The starting design is a helical minibinder of 86 residues, directed at an ADF-H domain-containing protein from Pyronemataceae. All structures and binding outcomes described here are computed predictions, and none has been measured experimentally.

Target sequence: MSSSGVTLPLSQEALEALSLMRAGGFVNLVQLAINMEKETIELAGASTSAIRDFTHVIADDSPRFSFFVFKRELPDVPVFIYTCPPDSKIKEKMLYASCRASVVAQVEQECGLRISRKLEATNPEEIGEAQLIEELHPKKIEKVSFARPKRPGRR

Starting binder: QKEEEEELERLVRIAFLVLIILKNMPNIKEERIEKELIEKLGLTKEKAKYLVKLAIKIVKGGFKDQDEAYKIFKKRIRKAFFKKNQ

Structure prediction before any mutation:
């Protein structure tokens, strides 16, 4: 099943925030949101968040493409997090899902971030420190916290 | 010249980024943002200090939308650093 390839441009402000994050600045959590009217991906948030607290900063009332960097690991570990609350509008859900792959590609190409893992949740609180560590060392954490479909394409 | 226009536009984008940072972290110290702009984004001390103070003023004074904030940033930054076009 191929991903749909909708590409919306990132705003220049979003690129600046991601560049600051790539440079190792104090901004380690960047949130992006689709502006449905302008059909652009815009900067929705930029903050410093601890690994145990960042899920409280990610908006939980609308979808977000979030980029989070572990400040205490060497080298830094940039993580892409897609959150989509279940009560989001159907058009939003479809557009965010369609843009997901291209957003990551644009960030890697234009900002030089190398995304090491990609996570998805309906609610930001579902993403915990253990889940982030599991993606680094999968044999350490068993995936039991969320009702995901069986083993998405490990092939 | 196009180089000056590109620098102006970049400073405006950075000012907007500072505005978002201030809204998300209202207790952050001005000096911390200034230092980051200098060390990570390569701004001069004068430009970094000016952008942070301008963004604080805009956050405190309020604005209707991001387009309005952008226009204010562009007008003020051009006057402060690019006056030779007048």

The binder's first helix runs from an acidic patch at target Glu13 and Glu16 to the target strand around Ala46. The following loop and second helix gather around target Phe26 and Leu20, while Asp67, in the binder's fourth helix, pairs with target Lys38. Each round alters the incumbent, the best design so far. Residues belong to the binder unless marked as the target's.

## Round 1

Ile14Arg and Ile33Leu replace residues that graze target Glu16 and Phe26, respectively. Glu36Gln alters one that lies against target Gly25 and Phe26. Under these changes, predicted affinity falls, and the starting design stays.

Gln36 keeps a hydrogen bond to the backbone of target Phe26, and Leu33 packs against that residue. Arg14 gains a salt bridge to target Glu16, but Arg10 loses its own, suggesting that the arginines compete for one carboxylate.

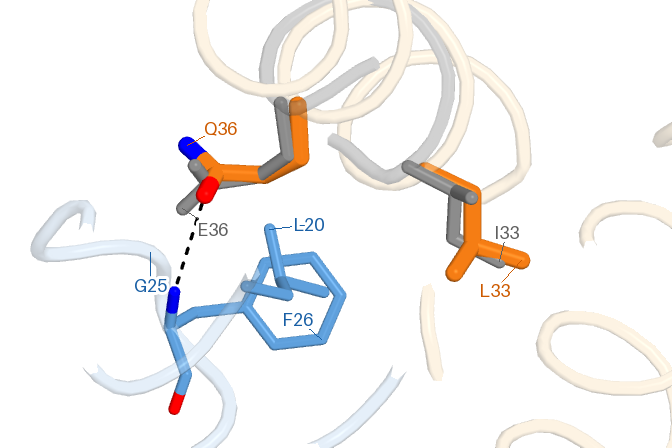
Glu36Gln and Ile33Leu beside target Leu20, Gly25 and Phe26, with old side chains gray, new ones orange and target residues blue. These views use one predicted model apiece and draw its polar contacts as dashes; the text follows the consensus of the predictions, so the two can differ.

## Round 2

Glu36Tyr and Leu41Met alter the second helix, where Glu36 meets target Gly25 and Phe26 and Leu41 covers target Leu20. This binder is predicted to bind far more weakly than the incumbent and is discarded. It cannot be placed reliably on the target, so no contacts explain the loss.

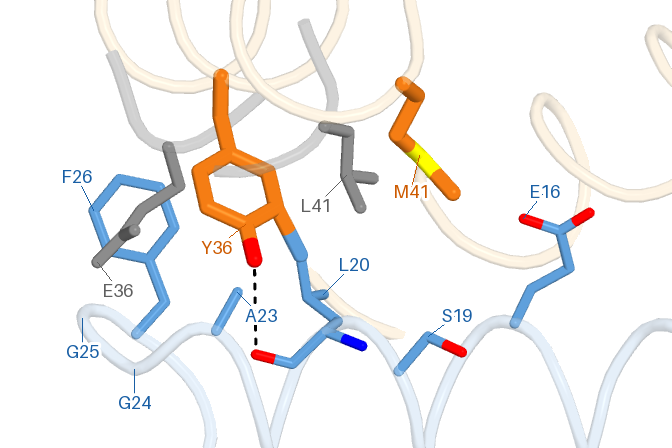
Glu36Tyr and Leu41Met near target Leu20, Gly25 and Phe26.

## Round 3

Phe16Arg replaces a ring resting on target Glu13. Asn24Asp and Lys40Arg alter residues that hydrogen-bond to the target backbone at Ala46 and Ala23, respectively. Together they are expected to make the binder less potent, and the incumbent stands.

The old contacts persist, while Arg16 adds a salt bridge to target Glu13 and Arg40 a hydrogen bond to target Gly24. These gains leave the decline unexplained, although partly burying a charge at position 24 may be costly.

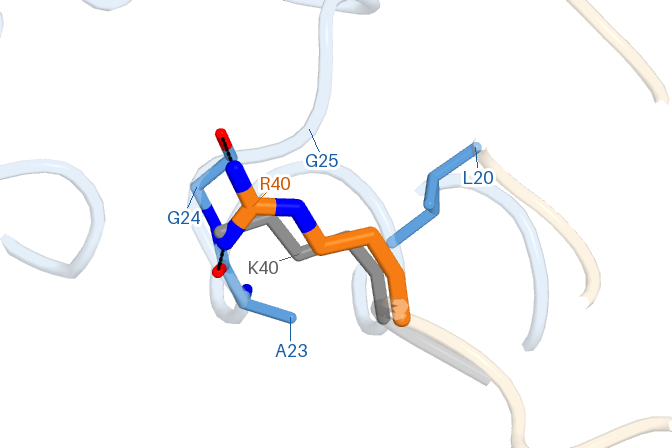
Lys40Arg beside target Leu20, Ala23, Gly24 and Gly25.

## Round 4

Ile28Val shortens a loop residue lying on target Phe26, and Asp67Glu lengthens the partner of target Lys38. Under this pair, computed affinity is about level, and the incumbent is retained. Val28 now only brushes the ring, while Glu67 preserves the salt bridge. Both conservative changes seem tolerated, unless their effects cancel.

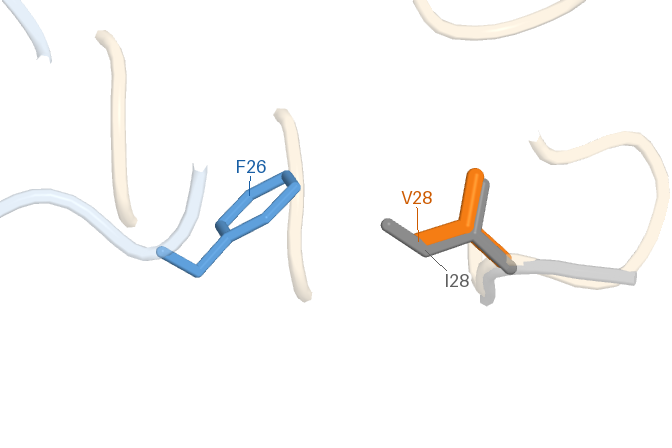
Ile28Val beside target Phe26.

## Round 5

Arg10Leu and Leu17Met alter the first helix, where Arg10 pairs with target Glu16 and Leu17 sits against target Glu16 and Ala17. On evaluation, modelled binding is much weaker than the incumbent's, and neither is kept. No dependable arrangement emerges; either the missing charge or altered packing could be responsible.

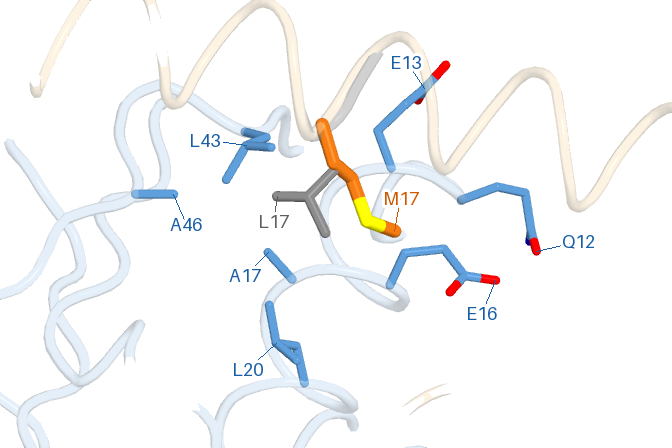
Leu17Met, with the variant laid onto the earlier design's pose, near target Glu16, Ala17 and Leu20.

## Round 6

Ile21Met changes a residue touching target Phe26 and Val27, and Met25Thr one spanning target Phe26, Ser47 and Thr48. The pair is predicted to render the binder far less potent and is dropped.

Met21 keeps its partners and adds target Leu20, but Thr25 leaves target Phe26 and scarcely reaches the other two. Threonine may be too short here, although the flexibility of Met21 could also contribute.

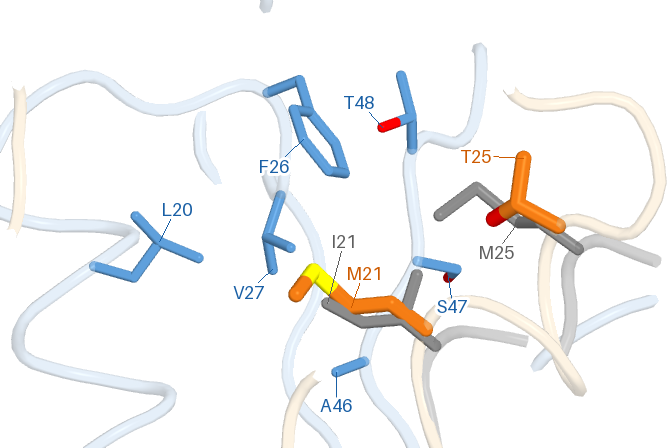
Ile21Met and Met25Thr among target Phe26, Val27, Ser47 and Thr48.

## Round 7

Ile14Leu and Gln66Arg alter two peripheral residues, the first skimming target Glu16 and the second, in the fourth helix, target Glu42 and Leu43. Under these changes, predicted affinity rises, and the variant becomes the incumbent.

Leu14 settles against target Glu16. Arg66 meets target Glu42 and forms a salt bridge with target Glu13. A positive charge plausibly suits this acidic area despite nearby target Lys38, but the two changes cannot be credited separately.

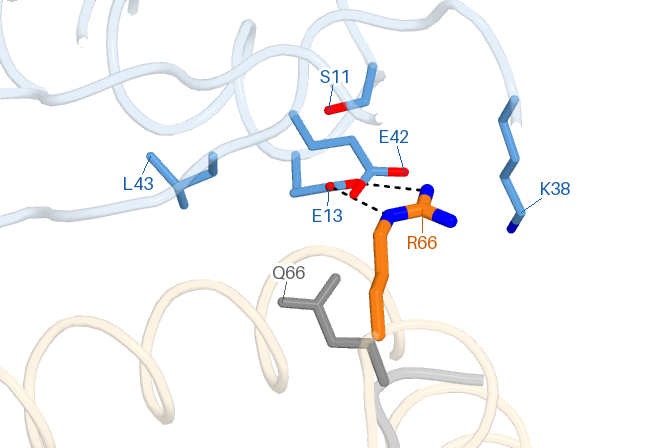
Gln66Arg near target Glu13, Lys38 and Glu42.

## Round 8

The changes are Asn24Gln, Met25Gln and Leu41Lys. Asn24 lies on target Gly45 and Ala46, Met25 on target Phe26, Ser47 and Thr48, and Leu41 on target Leu20. This binder is computed to bind more strongly than the incumbent, and all three are carried forward.

Gln24 keeps the backbone hydrogen bond to target Ala46. Gln25 gives up target Phe26 but bonds to the backbone of target Thr48. Lys41 still covers target Leu20, adding a salt bridge to target Glu16 and hydrogen bonds to that residue's backbone and to target Ser19. Long side chains with polar tips probably help by packing and bonding at once.

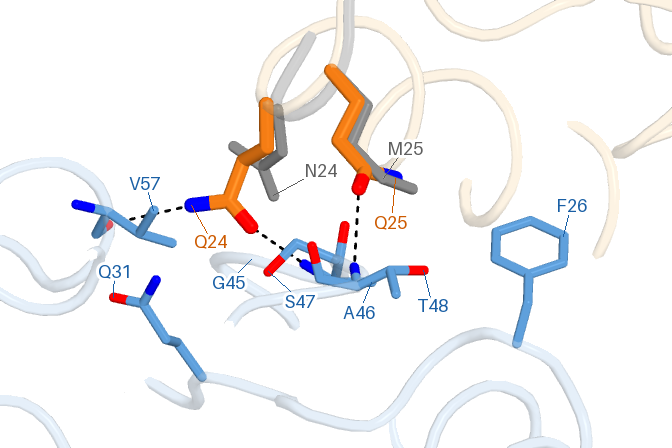
Asn24Gln and Met25Gln along target Gly45, Ala46, Ser47 and Thr48.

## Round 9

Arg13Tyr replaces a residue that lies along target Gln12 and Glu13 and pairs with target Glu16. Ile21Glu alters one set among target Phe26, Val27 and Ala46. These changes are expected to leave the binder much less potent and are rejected.

The variant's placement is uncertain. Losing a salt bridge and pushing a carboxylate into a nonpolar patch are both plausible causes.

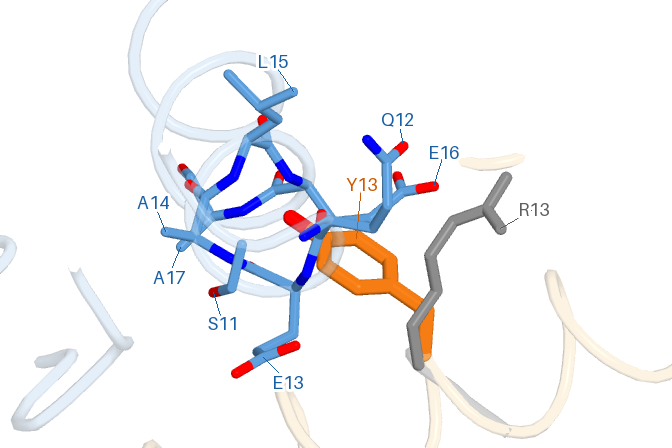
Arg13Tyr, with the variant laid onto the earlier design's pose, near target Gln12, Glu13 and Glu16.

## Round 10

Ile21Tyr puts a ring where isoleucine meets target Phe26, Val27 and Ala46, and Asp67Asn neutralizes the partner of target Lys38. Under this pair, predicted affinity drops steeply, and the incumbent remains. No trustworthy complex results. Tyrosine may be too bulky for the patch, though the lost charge could also matter.

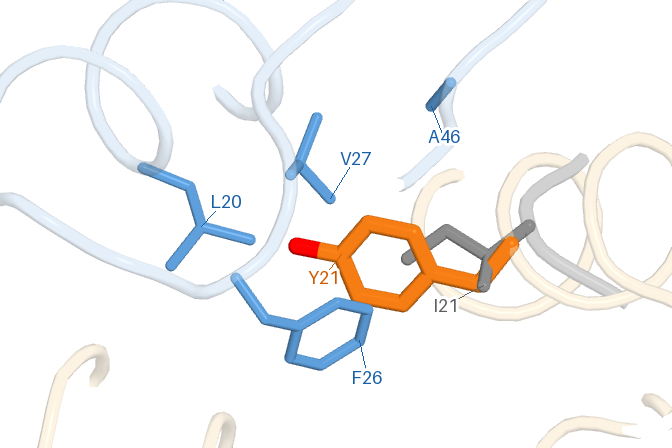
Ile21Tyr, with the variant laid onto the earlier design's pose, near target Phe26, Val27 and Ala46.

## Round 11

Leu14Met and Phe16Tyr alter residues on target Glu16 and Glu13, respectively. Gln25Trp and Lys40Met replace those bonded to the target backbone at Thr48 and Ala23. Evaluated together, they give weaker modelled binding than the incumbent and are set aside.

Met14 and Tyr16 keep their partners. Trp25 rests on target Phe26 and Thr48, and Met40 on target Leu20 alone. Both backbone hydrogen bonds disappear, and nonpolar contact may not compensate.

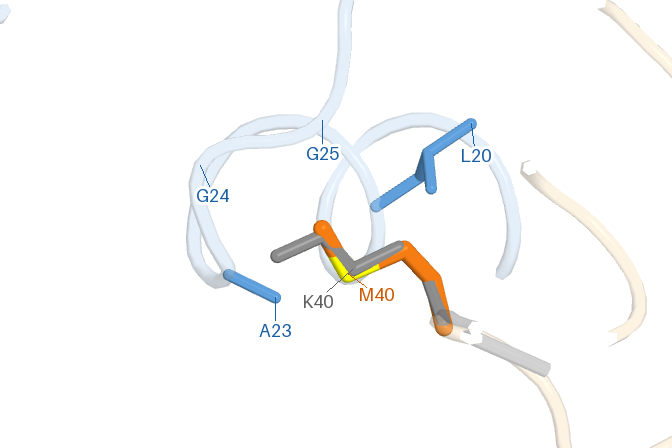
Lys40Met beside target Leu20, Ala23 and Gly25.

## Round 12

Phe16Tyr returns with Leu37Phe, Lys40His and Tyr70Leu. Phe16 and Tyr70 both touch target Glu13, the latter with a hydrogen bond. Lys40 meets target Leu20, Ala23 and Gly25, while Leu37 has no lasting contact. The set is predicted to render the binder more potent, giving a new incumbent.

Phe37 reaches target Leu20, His40 lies on target Leu20 and Ala23, and Tyr16 stays on target Glu13. Leu70 leaves the interface, while Arg66 gains a salt bridge to target Glu42. That bridge and fuller burial of target Leu20 may explain the gain, though no change is isolated.

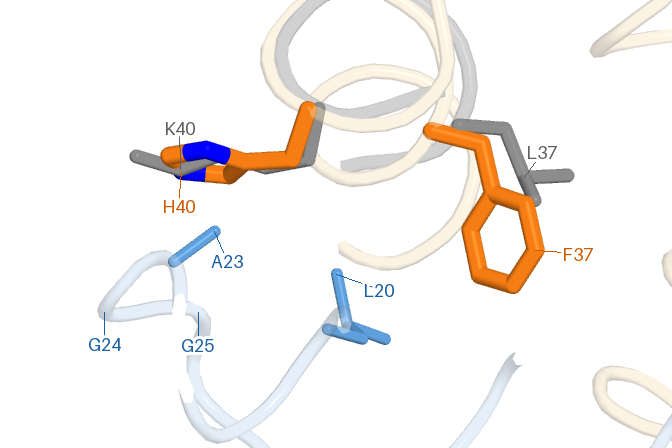
Lys40His and Leu37Phe around target Leu20 and Ala23.

## Round 13

The changes are Ile33Tyr, His40Phe and Arg66Leu. Ile33 grazes target Phe26, His40 covers target Leu20 and Ala23, and Arg66 pairs with target Glu13 and Glu42. Under these changes, computed affinity falls sharply, and none is kept.

Both new rings broaden their packing, but Leu66 disengages, and Glu36 and Phe37 lose target Leu20. The added contact apparently cannot repay the missing salt bridges and disturbed neighbours.

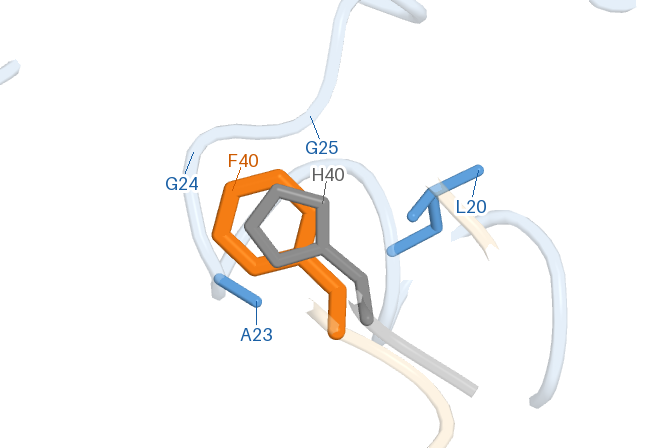
His40Phe beside target Leu20, Ala23, Gly24 and Gly25.

## Round 14

Arg10His, Arg13Lys, Tyr16Phe and Leu17Phe all fall in the first helix. Arg10 by now only skims target Glu16, which Arg13 pairs with. Tyr16 rests on target Glu13, and Leu17 on target Glu16 and Ala17. This binder is predicted to bind far more weakly than the incumbent, which stays.

His10 hydrogen-bonds to target Glu16, but Lys13 makes no salt bridge. Phe17 spreads onto target Leu20, Val27, Leu43 and Ala46, while Ile21 loses target Val27. Lysine may lack arginine's reach, and the ring may crowd its neighbours.

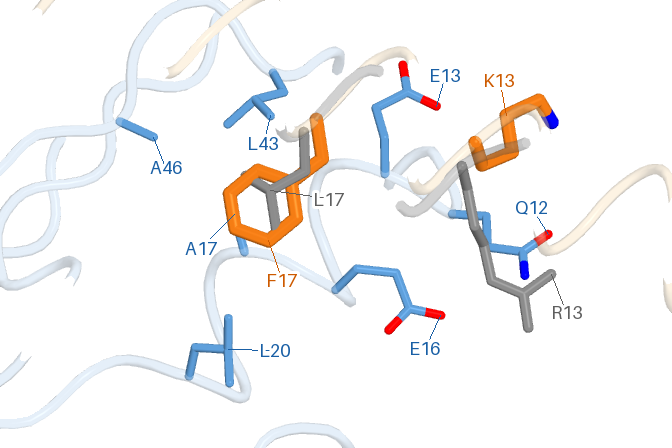
Leu17Phe and Arg13Lys near target Glu13, Glu16, Ala17 and Leu20.

## Round 15

Arg13His changes a salt-bridge partner of target Glu16, and Gln24Leu the residue bonded to the backbone of target Ala46. The pair is expected to make the binder far less potent and is discarded.

His13 touches target Gln12 and Glu16 without a bridge. Leu24 hardly reaches the strand, and Gln25 loses its bond to target Thr48. The helix seems to lose polar anchors at both sites.

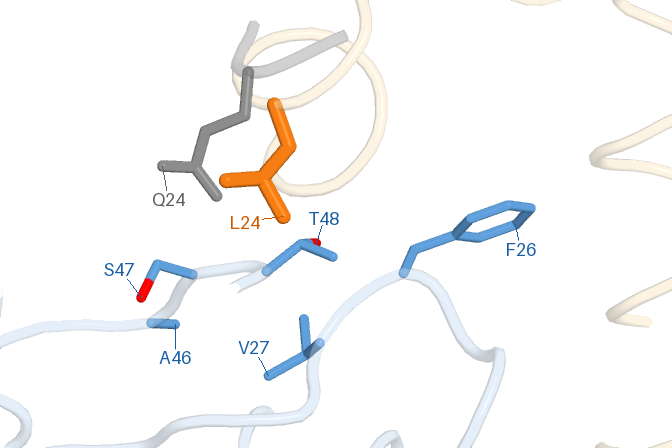
Gln24Leu, with the old binder laid onto the new pose, near target Ala46, Ser47 and Thr48.

## Round 16

Ile20Leu, Ile21Ala, Ile33Pro and Arg66Ala come together. Ile20 covers target Leu43, Gly45 and Ala46, and Ile21 target Phe26, Val27 and Ala46. Ile33 brushes target Phe26, and Arg66 bridges target Glu13 and Glu42. Under this set, predicted affinity declines greatly, and the incumbent holds.

The binder finds no reliable position. Reduced nonpolar packing, a proline within a helix and lost salt bridges could each contribute.

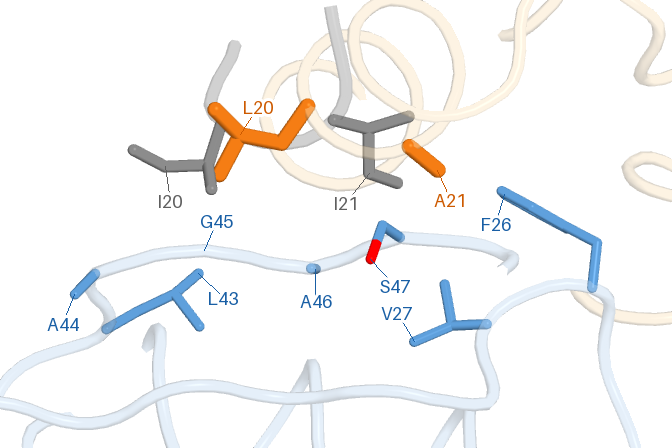
Ile21Ala and Ile20Leu near target Phe26, Val27, Leu43 and Ala46.

## Round 17

Arg66Tyr and Asp67Asn neutralize adjacent residues, the first paired with target Glu13 and Glu42, the second with target Lys38. On evaluation, modelled binding is weaker than the incumbent's, and neither is adopted.

Tyr66 makes no sustained contact, while Asn67 holds target Lys38 through a hydrogen bond. The fourth helix probably contributes mainly through charge pairing.

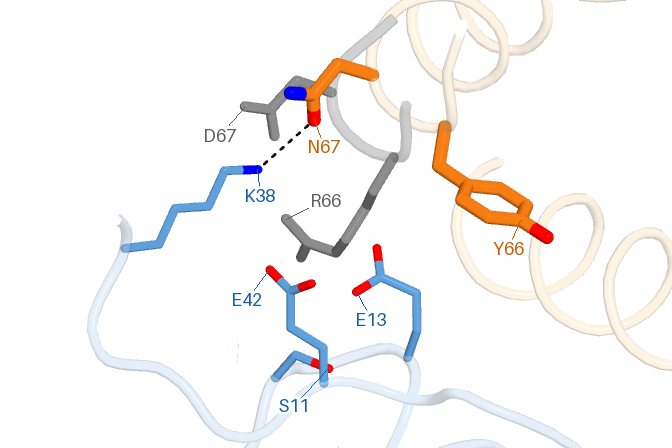
Arg66Tyr and Asp67Asn near target Glu13, Lys38 and Glu42.

## What the predictions favor

The best design is that of round 12, whose predicted binding is far stronger than the starting design's, with a confidently modelled interface. It carries Ile14Leu, Phe16Tyr, Asn24Gln, Met25Gln, Leu37Phe, Lys40His, Leu41Lys, Gln66Arg and Tyr70Leu.

Final binder: QKEEEEELERLVRLAYLVLIILKQQPNIKEERIEKEFIEHKGLTKEKAKYLVKLAIKIVKGGFKDRDEALKIFKKRIRKAFFKKNQ

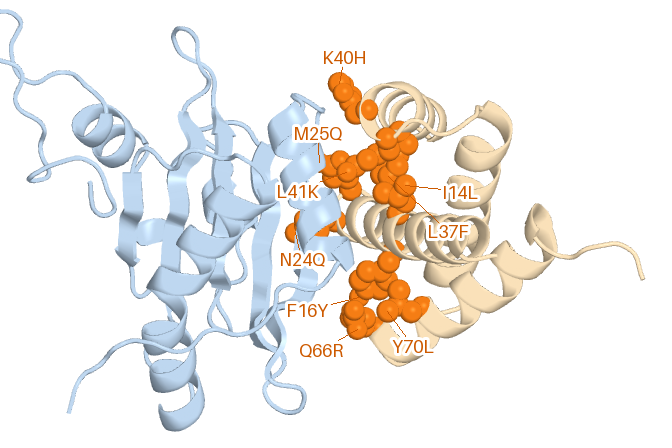
The final complex, with the target pale blue, the binder pale orange and side chains that differ from the start as orange spheres.

Because every round combines changes, preferences at single positions are inferences. The predictions favor a nonpolar centre, with medium-sized branched residues at Leu17, Ile20 and Ile21 covering target Ala17, Phe26, Val27, Leu43 and Ala46. Beside it, the rings of Phe37 and His40 cover target Leu20. Polar side chains at Gln24, Gln25 and Glu36 bond to the target backbone at Ala46, Thr48 and Phe26, respectively.

Around this centre, they favor complementary charges: Arg13 and Lys41 for target Glu16, Arg66 for target Glu13 and Glu42, and either acidic residue at position 67 for target Lys38. Leu14 and an aromatic residue at position 16 pack along the acidic patch.

They disfavor designs that replace Ile21, Arg13 or Arg66, substitute methionine or phenylalanine for Leu17, or give up the backbone bonds at positions 24 and 25. Added bulk or charge is best avoided where it displaces a neighbour's existing contact.